# Substitutions in a nanobody against a sulphohydrolase domain protein

An arginine projects from a helix of the target, an N-sulphoglucosamine sulphohydrolase C-terminal domain-containing protein from Protostomia, and meets the nanobody's CDR1. Hydrophobic residues line the same helix, and a strand runs nearby.

Target sequence: MGYSMVSRDYRYTEWIGFDTTNFRRNWTNVYARELYNLNSDPREDSNVANSPKYKDLVIALSSRLRELVEN

Starting nanobody: EVQLQASGGGFVQPGGSLRLSCAASGSTISNYEIGWFRQAPGKEREFVSAIASGSSSTSYYADSVKGRFTISRDNSKNTVYLQMNSLRAEDTATYYCAPLGTLAGGKNYDYWGQGTQVTVSS

The two are predicted to dock like this:
């Protein structure tokens, strides 16, 4: 399952597992992260989620995304 | 809709300090994860720091500013602060504050404003 958050500068997506027994999202099972810088890369050609430059931003975005999805 | 206004920039010598303010109107700032970003001329806008929503003091920092910058929130003033210590020439930029975003599928009303200029020079 993929969940996305958008701002003026970024689109951030986490692809997570799903617990089919309890019908719940499994945020401990992340298959992929996508982060696009919409200013420098408006065509979204370069996924920067694993770039060291964006490491701390990804952590902050992930925290917010999970809060928005679960609440 | 929340609107955020950054202020408190200025000229400072290397090693100096400044405190930036991000004042919110139109909504309660603690409803949002608030981030600071900066952009020098000819460079991409980059992440500096963020503070979690609610009553949490959980905060995030880019490696380049850890130990020098401190983000905080004063809910009674509806304001987030960025205390910048041990400033370097590399910190010269326009600083912006913004919410970190909304779930996709809704219209994005993020407001970044004009930012506040920080200039660190000898």
């Amino acid at each position: 399952m993929g969940y996305s958050m958008v701002s003026r500068d970024y689109r951030y997506t986490e692809w997570i597992g799903f617990d089919t027994t309890n019908f719940r999202r499994n945020w401990t099972n992340v298959y992929a992260r996508e982060l696009y810088n919409l200013n420098s890369d408006p065509r979204e050609d370069s996924n920067v989620a694993n770039s060291p430059k964006y490491k701390d931003l990804v952590i902050a975005l992930s925290s917010r995304l999970r809060e928005l999805v679960e609440n | 809709e929340v609107q955020l206004q950054a202020s408190g920039g200025g000229f400072v010598q290397p090693g100096g300090s400044l405190r930036l303010s991000c004042a919110a109107s139109g909504s309660t700032i603690s409803n949002y994860e608030i981030g600071w970003f900066r952009q020098a001329p000819g460079k991409e806008r980059e992440f500096v720091s963020a503070i979690a929503s609610g009553s949490s003091s959980t905060s995030y920092y880019a490696d380049s500013v850890k130990g020098r910058f401190t983000i905080s929130r004063d809910n009674s003033k509806n304001t987030v602060y960025l205390q910048m210590n041990s400033l370097r020439a590399e910190d010269t930029a326009t600083y912006y504050c913004a919410p970190l975003g909304t779930l996709a599928g809704g219209k994005n009303y993020d407001y970044w404003g004009q930012g506040t200029q920080v200039t660190v020079s000898s």

Numbering is sequential along each chain, not by antibody convention, and the arginine is target R64. CDR3 pairs with the backbone of target S4 and V6, while the framework adds aromatic contacts and salt bridges. Every structure and binding outcome here comes from computation rather than experiment.

## Design 1: E33M/N108Y

E33 in CDR1 lies against target R64 and hydrogen-bonds to its backbone; N108 in CDR3 touches target S7. Computed binding goes up, and this becomes the running best. M33 reaches target A60 as well as R64, and Y108 keeps the S7 contact, although binder N31 loses its hydrogen bond to R64. Added nonpolar contact may explain the gain, but neither substitution is isolated.

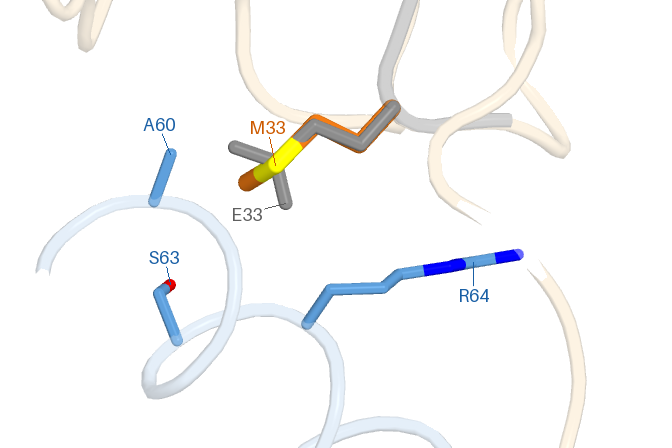
E33M beside target A60, S63 and R64, with the old side chain gray, the new one orange and target residues blue. Only one of the repeated predictions is pictured each time, with dashes for its possible hydrogen bonds; the text follows the consensus of the predictions, so the two can differ.

## Design 2: A50V/G101W

A50 in CDR2 grazes target A60, and G101 in CDR3 lightly brushes target M5, V6, S7, R64 and L68. The pair ranks far lower. No reliable complex emerges, perhaps because tryptophan cannot fit between strand and helix.

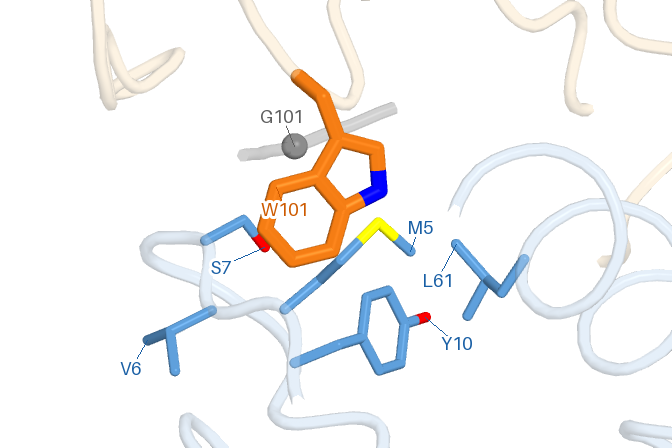
G101W among target M5, V6, S7, Y10 and L61.

## Design 3: S53G/L103P

S53 in CDR2 hydrogen-bonds to target E67, while L103 in CDR3 rests on target L68. Predicted affinity decreases sharply, and the binding mode becomes uncertain. Glycine removes the hydroxyl and proline constrains the loop, so either could be responsible.

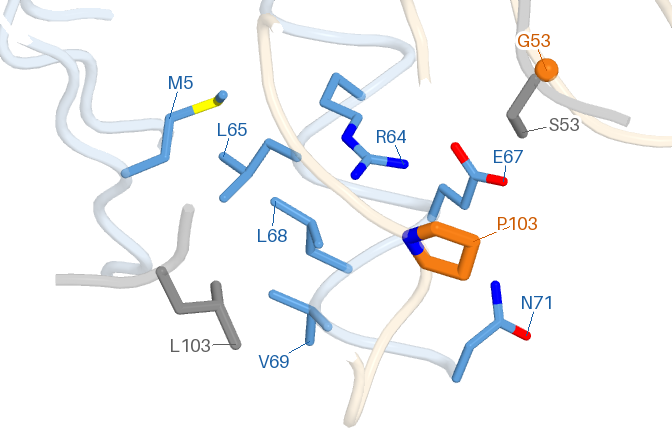
L103P and S53G laid onto the earlier pose, near target M5, R64, E67 and L68.

## Design 4: A104L

A104 in CDR3 touches target S4 and pairs with its backbone. The substitution brings a predicted gain and is carried forward. Leucine preserves the pairing and extends to target V6, probably covering hydrophobic surface that alanine cannot reach. Binder W112 also regains a contact with target R8.

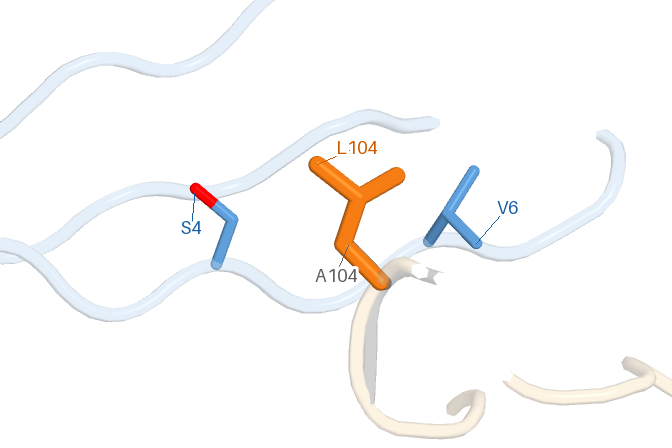
A104L beside target S4 and V6.

## Design 5: S53K/Y108F

S53 bonds to target E67, and Y108 lies along target V6, S7 and R8. This design is expected to be a much weaker binder. It finds no convincing placement, which leaves the effects of the added charge and the missing tyrosine hydroxyl unresolved.

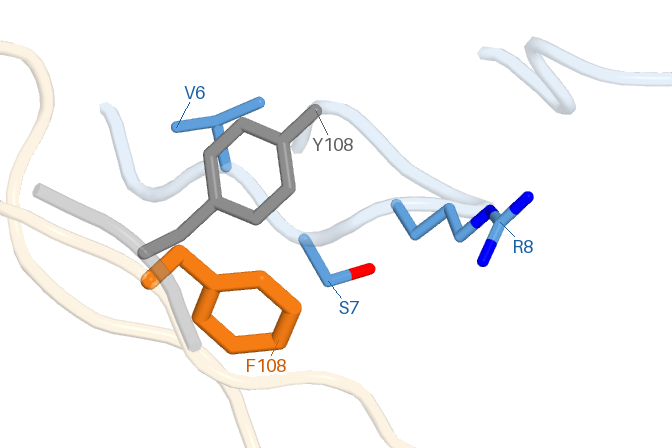
Y108F beside target V6, S7 and R8.

## Design 6: S57D/T102Y

S57 in CDR2 has no persistent target contact; T102 in CDR3 makes a main-chain hydrogen bond with target V6. Computed binding goes down steeply. D57 likewise has no steady partner and Y102 keeps the bond, so the contacts do not explain the drop.

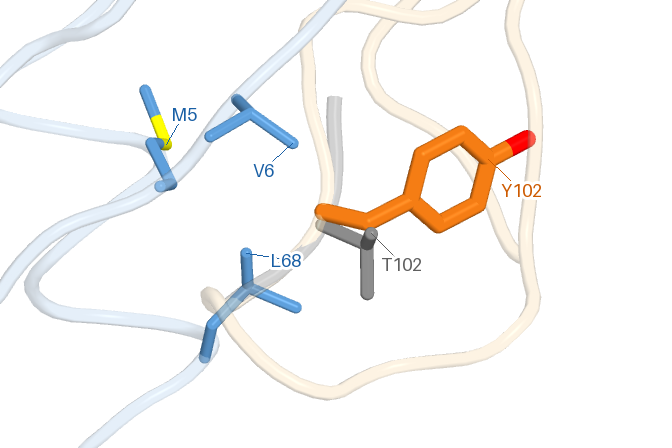
T102Y near target M5, V6 and L68.

## Design 7: N31K/T102Y

N31 in CDR1 only skims target R64, and T102 pairs with target V6. The result is a large predicted loss. Both contacts persist, while binder Y108 leaves target S7 and framework F37 meets target L57. These shifts offer no clear cause.

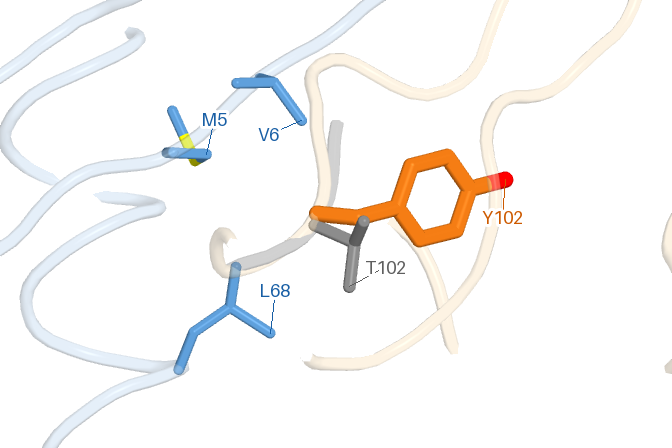
T102Y with target M5, V6 and L68.

## Design 8: N31K

N31, at the fringe of target R64, now changes alone. The design ranks lower than the running best. Lysine makes no new contact, though bringing a positive charge near the arginine may be unfavorable.

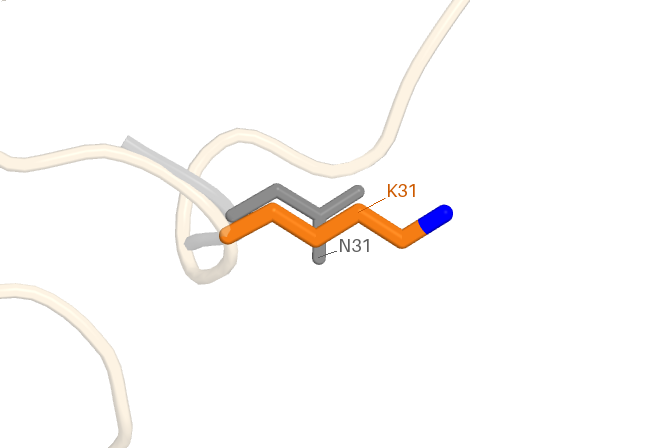
N31K, with no target residue close enough to be drawn.

## Design 9: S53E/T102Y

S53 hydrogen-bonds to target E67, and T102 to the backbone of target V6. Predicted affinity decreases greatly. The complex cannot be modelled with confidence; repulsion between the new glutamate and target E67 is one plausible cause.

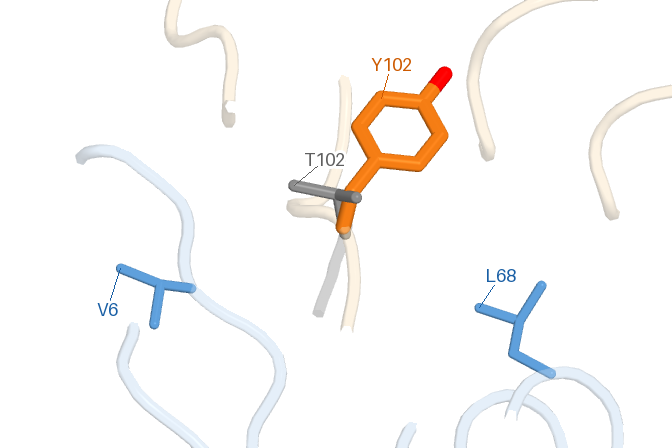
T102Y near target V6 and L68.

## Design 10: S53K

Lysine alone replaces the serine that bonds to target E67. Computed binding goes down. K53 rests against E67 without a salt bridge and comes close to the positive target R64. Repulsion and the lost serine bond probably outweigh a new backbone hydrogen bond from binder G101 to R64.

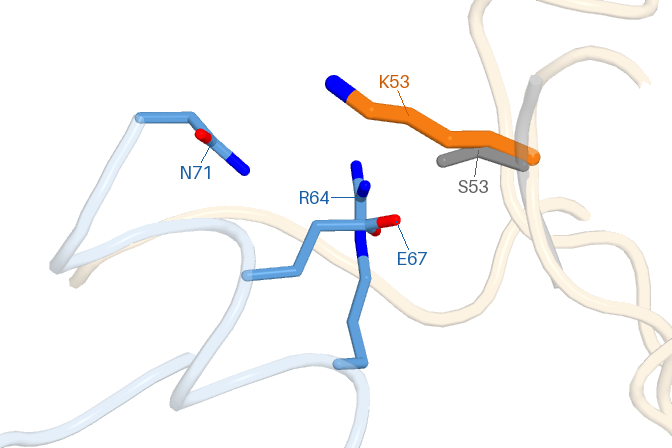
S53K beside target R64, E67 and N71.

## Design 11: S53E

The same serine, partner to target E67, becomes glutamate. This ranks far lower, with no dependable pose. Since both charges fare poorly, a small neutral hydroxyl seems best suited to a spot flanked by target R64 and E67.

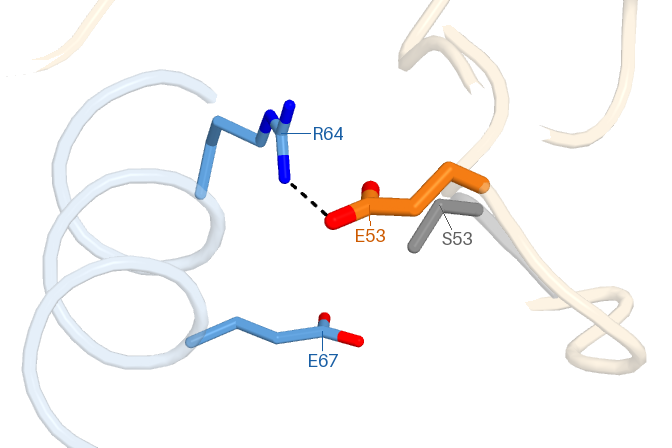
S53E beside target R64 and E67.

## Design 12: D110L

D110 in CDR3 lies against target R8 and shares a backbone hydrogen bond with it. A large predicted loss follows, and the nanobody's placement becomes unclear. Leucine presumably removes a useful negative charge beside that arginine.

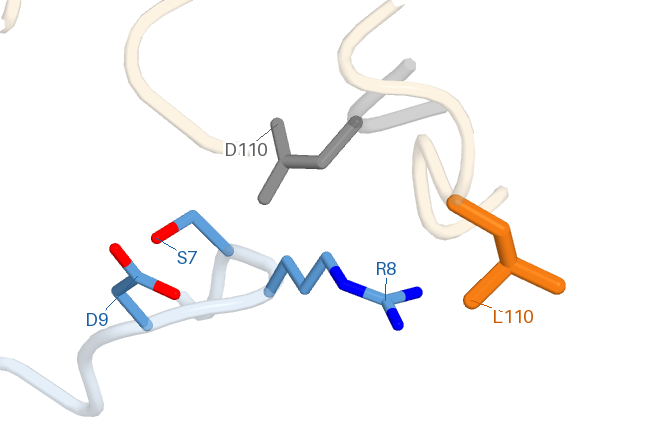
D110L near target S7, R8 and D9.

## Design 13: L104H

L104 pairs with target S4 and covers both S4 and V6. The histidine variant is expected to be a far weaker binder. It holds S4 but lets go of V6, and binder E44, L100 and D110 each lose a contact. A polar ring is probably a poor partner for valine.

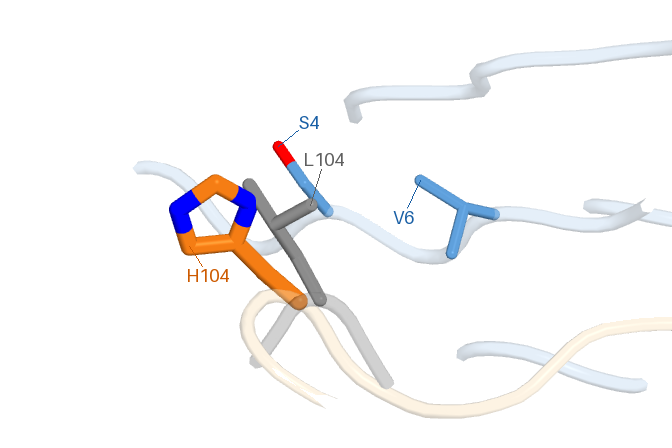
L104H beside target S4 and V6.

## Design 14: L100F/L104Q

L100 in CDR3 sits on target A60 and L61, and L104 on target S4 and V6. Predicted affinity decreases. F100 additionally reaches target L57 and R64, while Q104 adds a hydrogen bond to S4 but loses V6. That missing hydrophobic contact may outweigh the additions, although the phenylalanine's own effect is unknown.

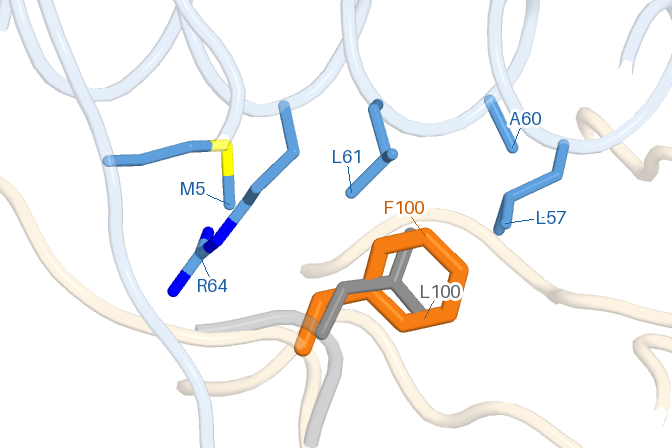
L100F among target M5, L57, A60, L61 and R64.

## Design 15: L104R

Arginine replaces the leucine lying over target S4 and V6. Computed binding goes down sharply. R104 retains the backbone pairing, but loses V6 and approaches the like-charged target R11. Again, the valine appears to need a nonpolar partner.

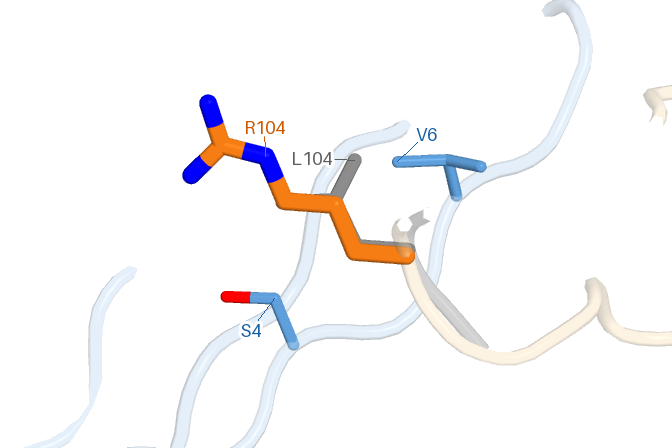
L104R beside target S4 and V6.

## Design 16: Y32E/T102Y

Y32 in CDR1 makes only glancing contact with target R64; T102 pairs with target V6. The design ranks higher and becomes the running best. E32 forms a salt bridge with R64, while Y102 simply keeps the backbone bond. The bridge is the likelier explanation, given the predicted losses in other designs carrying T102Y, but neither substitution is tested alone.

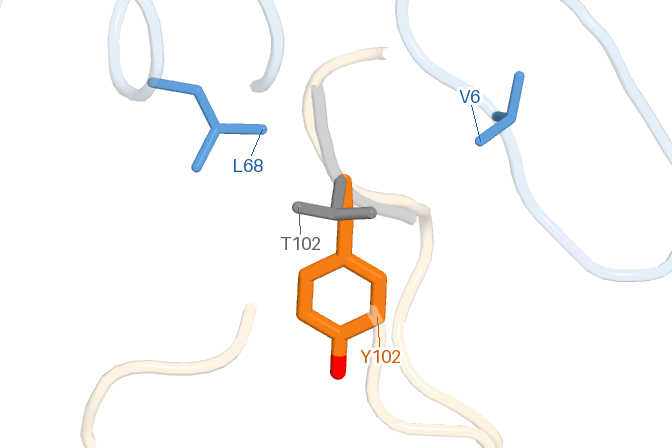
T102Y with target V6 and L68.

## Design 17: M33E/Y102T

M33 contacts target A60 and R64, Y102 pairs with target V6, and both revert to their starting residues. The predicted loss is large. T102 keeps the pairing, whereas E33 gives up A60 and sits near the negative target E67. Lost packing and repulsion could both contribute, though the reversions cannot be separated.

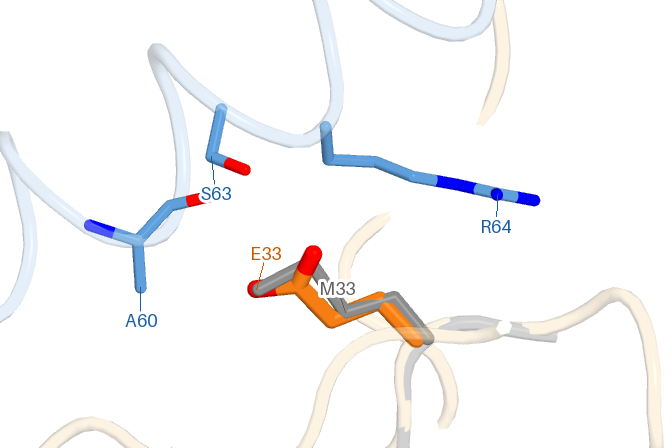
M33E beside target A60, S63 and R64.

## Design 18: S53R/L100N

S53 bonds to target E67, and L100 covers target A60 and L61. This pair ranks far lower and yields no trustworthy complex. Plausibly, arginine meets the same repulsion as lysine, while asparagine puts a polar group on a hydrophobic patch.

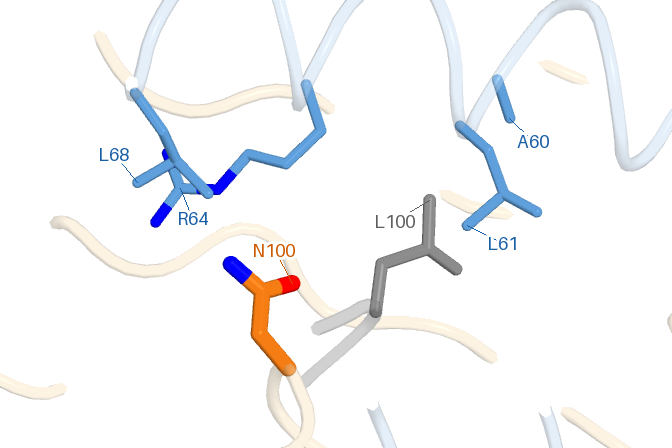
L100N laid onto the earlier pose, near target A60, L61, R64 and L68.

## The final design: Y32E/E33M/T102Y/A104L/N108Y

Design 16 is the overall best. It ranks far higher than the start, and its interface is predicted with confidence.

Final sequence: EVQLQASGGGFVQPGGSLRLSCAASGSTISNEMIGWFRQAPGKEREFVSAIASGSSSTSYYADSVKGRFTISRDNSKNTVYLQMNSLRAEDTATYYCAPLGYLLGGKYYDYWGQGTQVTVSS

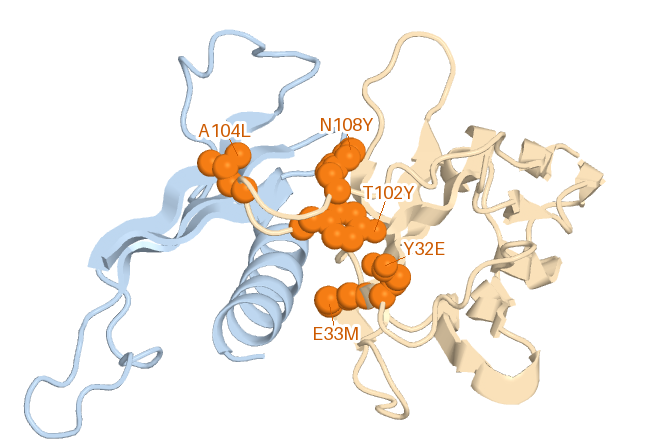
The whole final complex, with the target pale blue, the binder pale orange and side chains that differ from the start as orange spheres.

## What this target wants

Along the helix, the predictions favor an acid at binder position 32 to pair with target R64, methionine at 33 against target A60 and R64, and a small neutral serine at 53 for target E67. Binder L100 and L103 cover the helix's hydrophobic face.

Along the strand, they favor backbone pairing through binder positions 102 and 104, with leucine at 104 reaching target V6. The best side chain at 102 remains unsettled. Binder Y108 lies over target V6 and S7, and binder D110 forms a salt bridge with target R8. Framework E44, R45, F47, Y60, D63, K66 and W112 also contact the target but are never varied.

The predictions argue against charge at binder position 53, lysine at 31, polar or charged side chains at 104, and leucine at 110. Bulk at 101, proline at 103 and asparagine at 100 are also suspect, though each appears only alongside another substitution.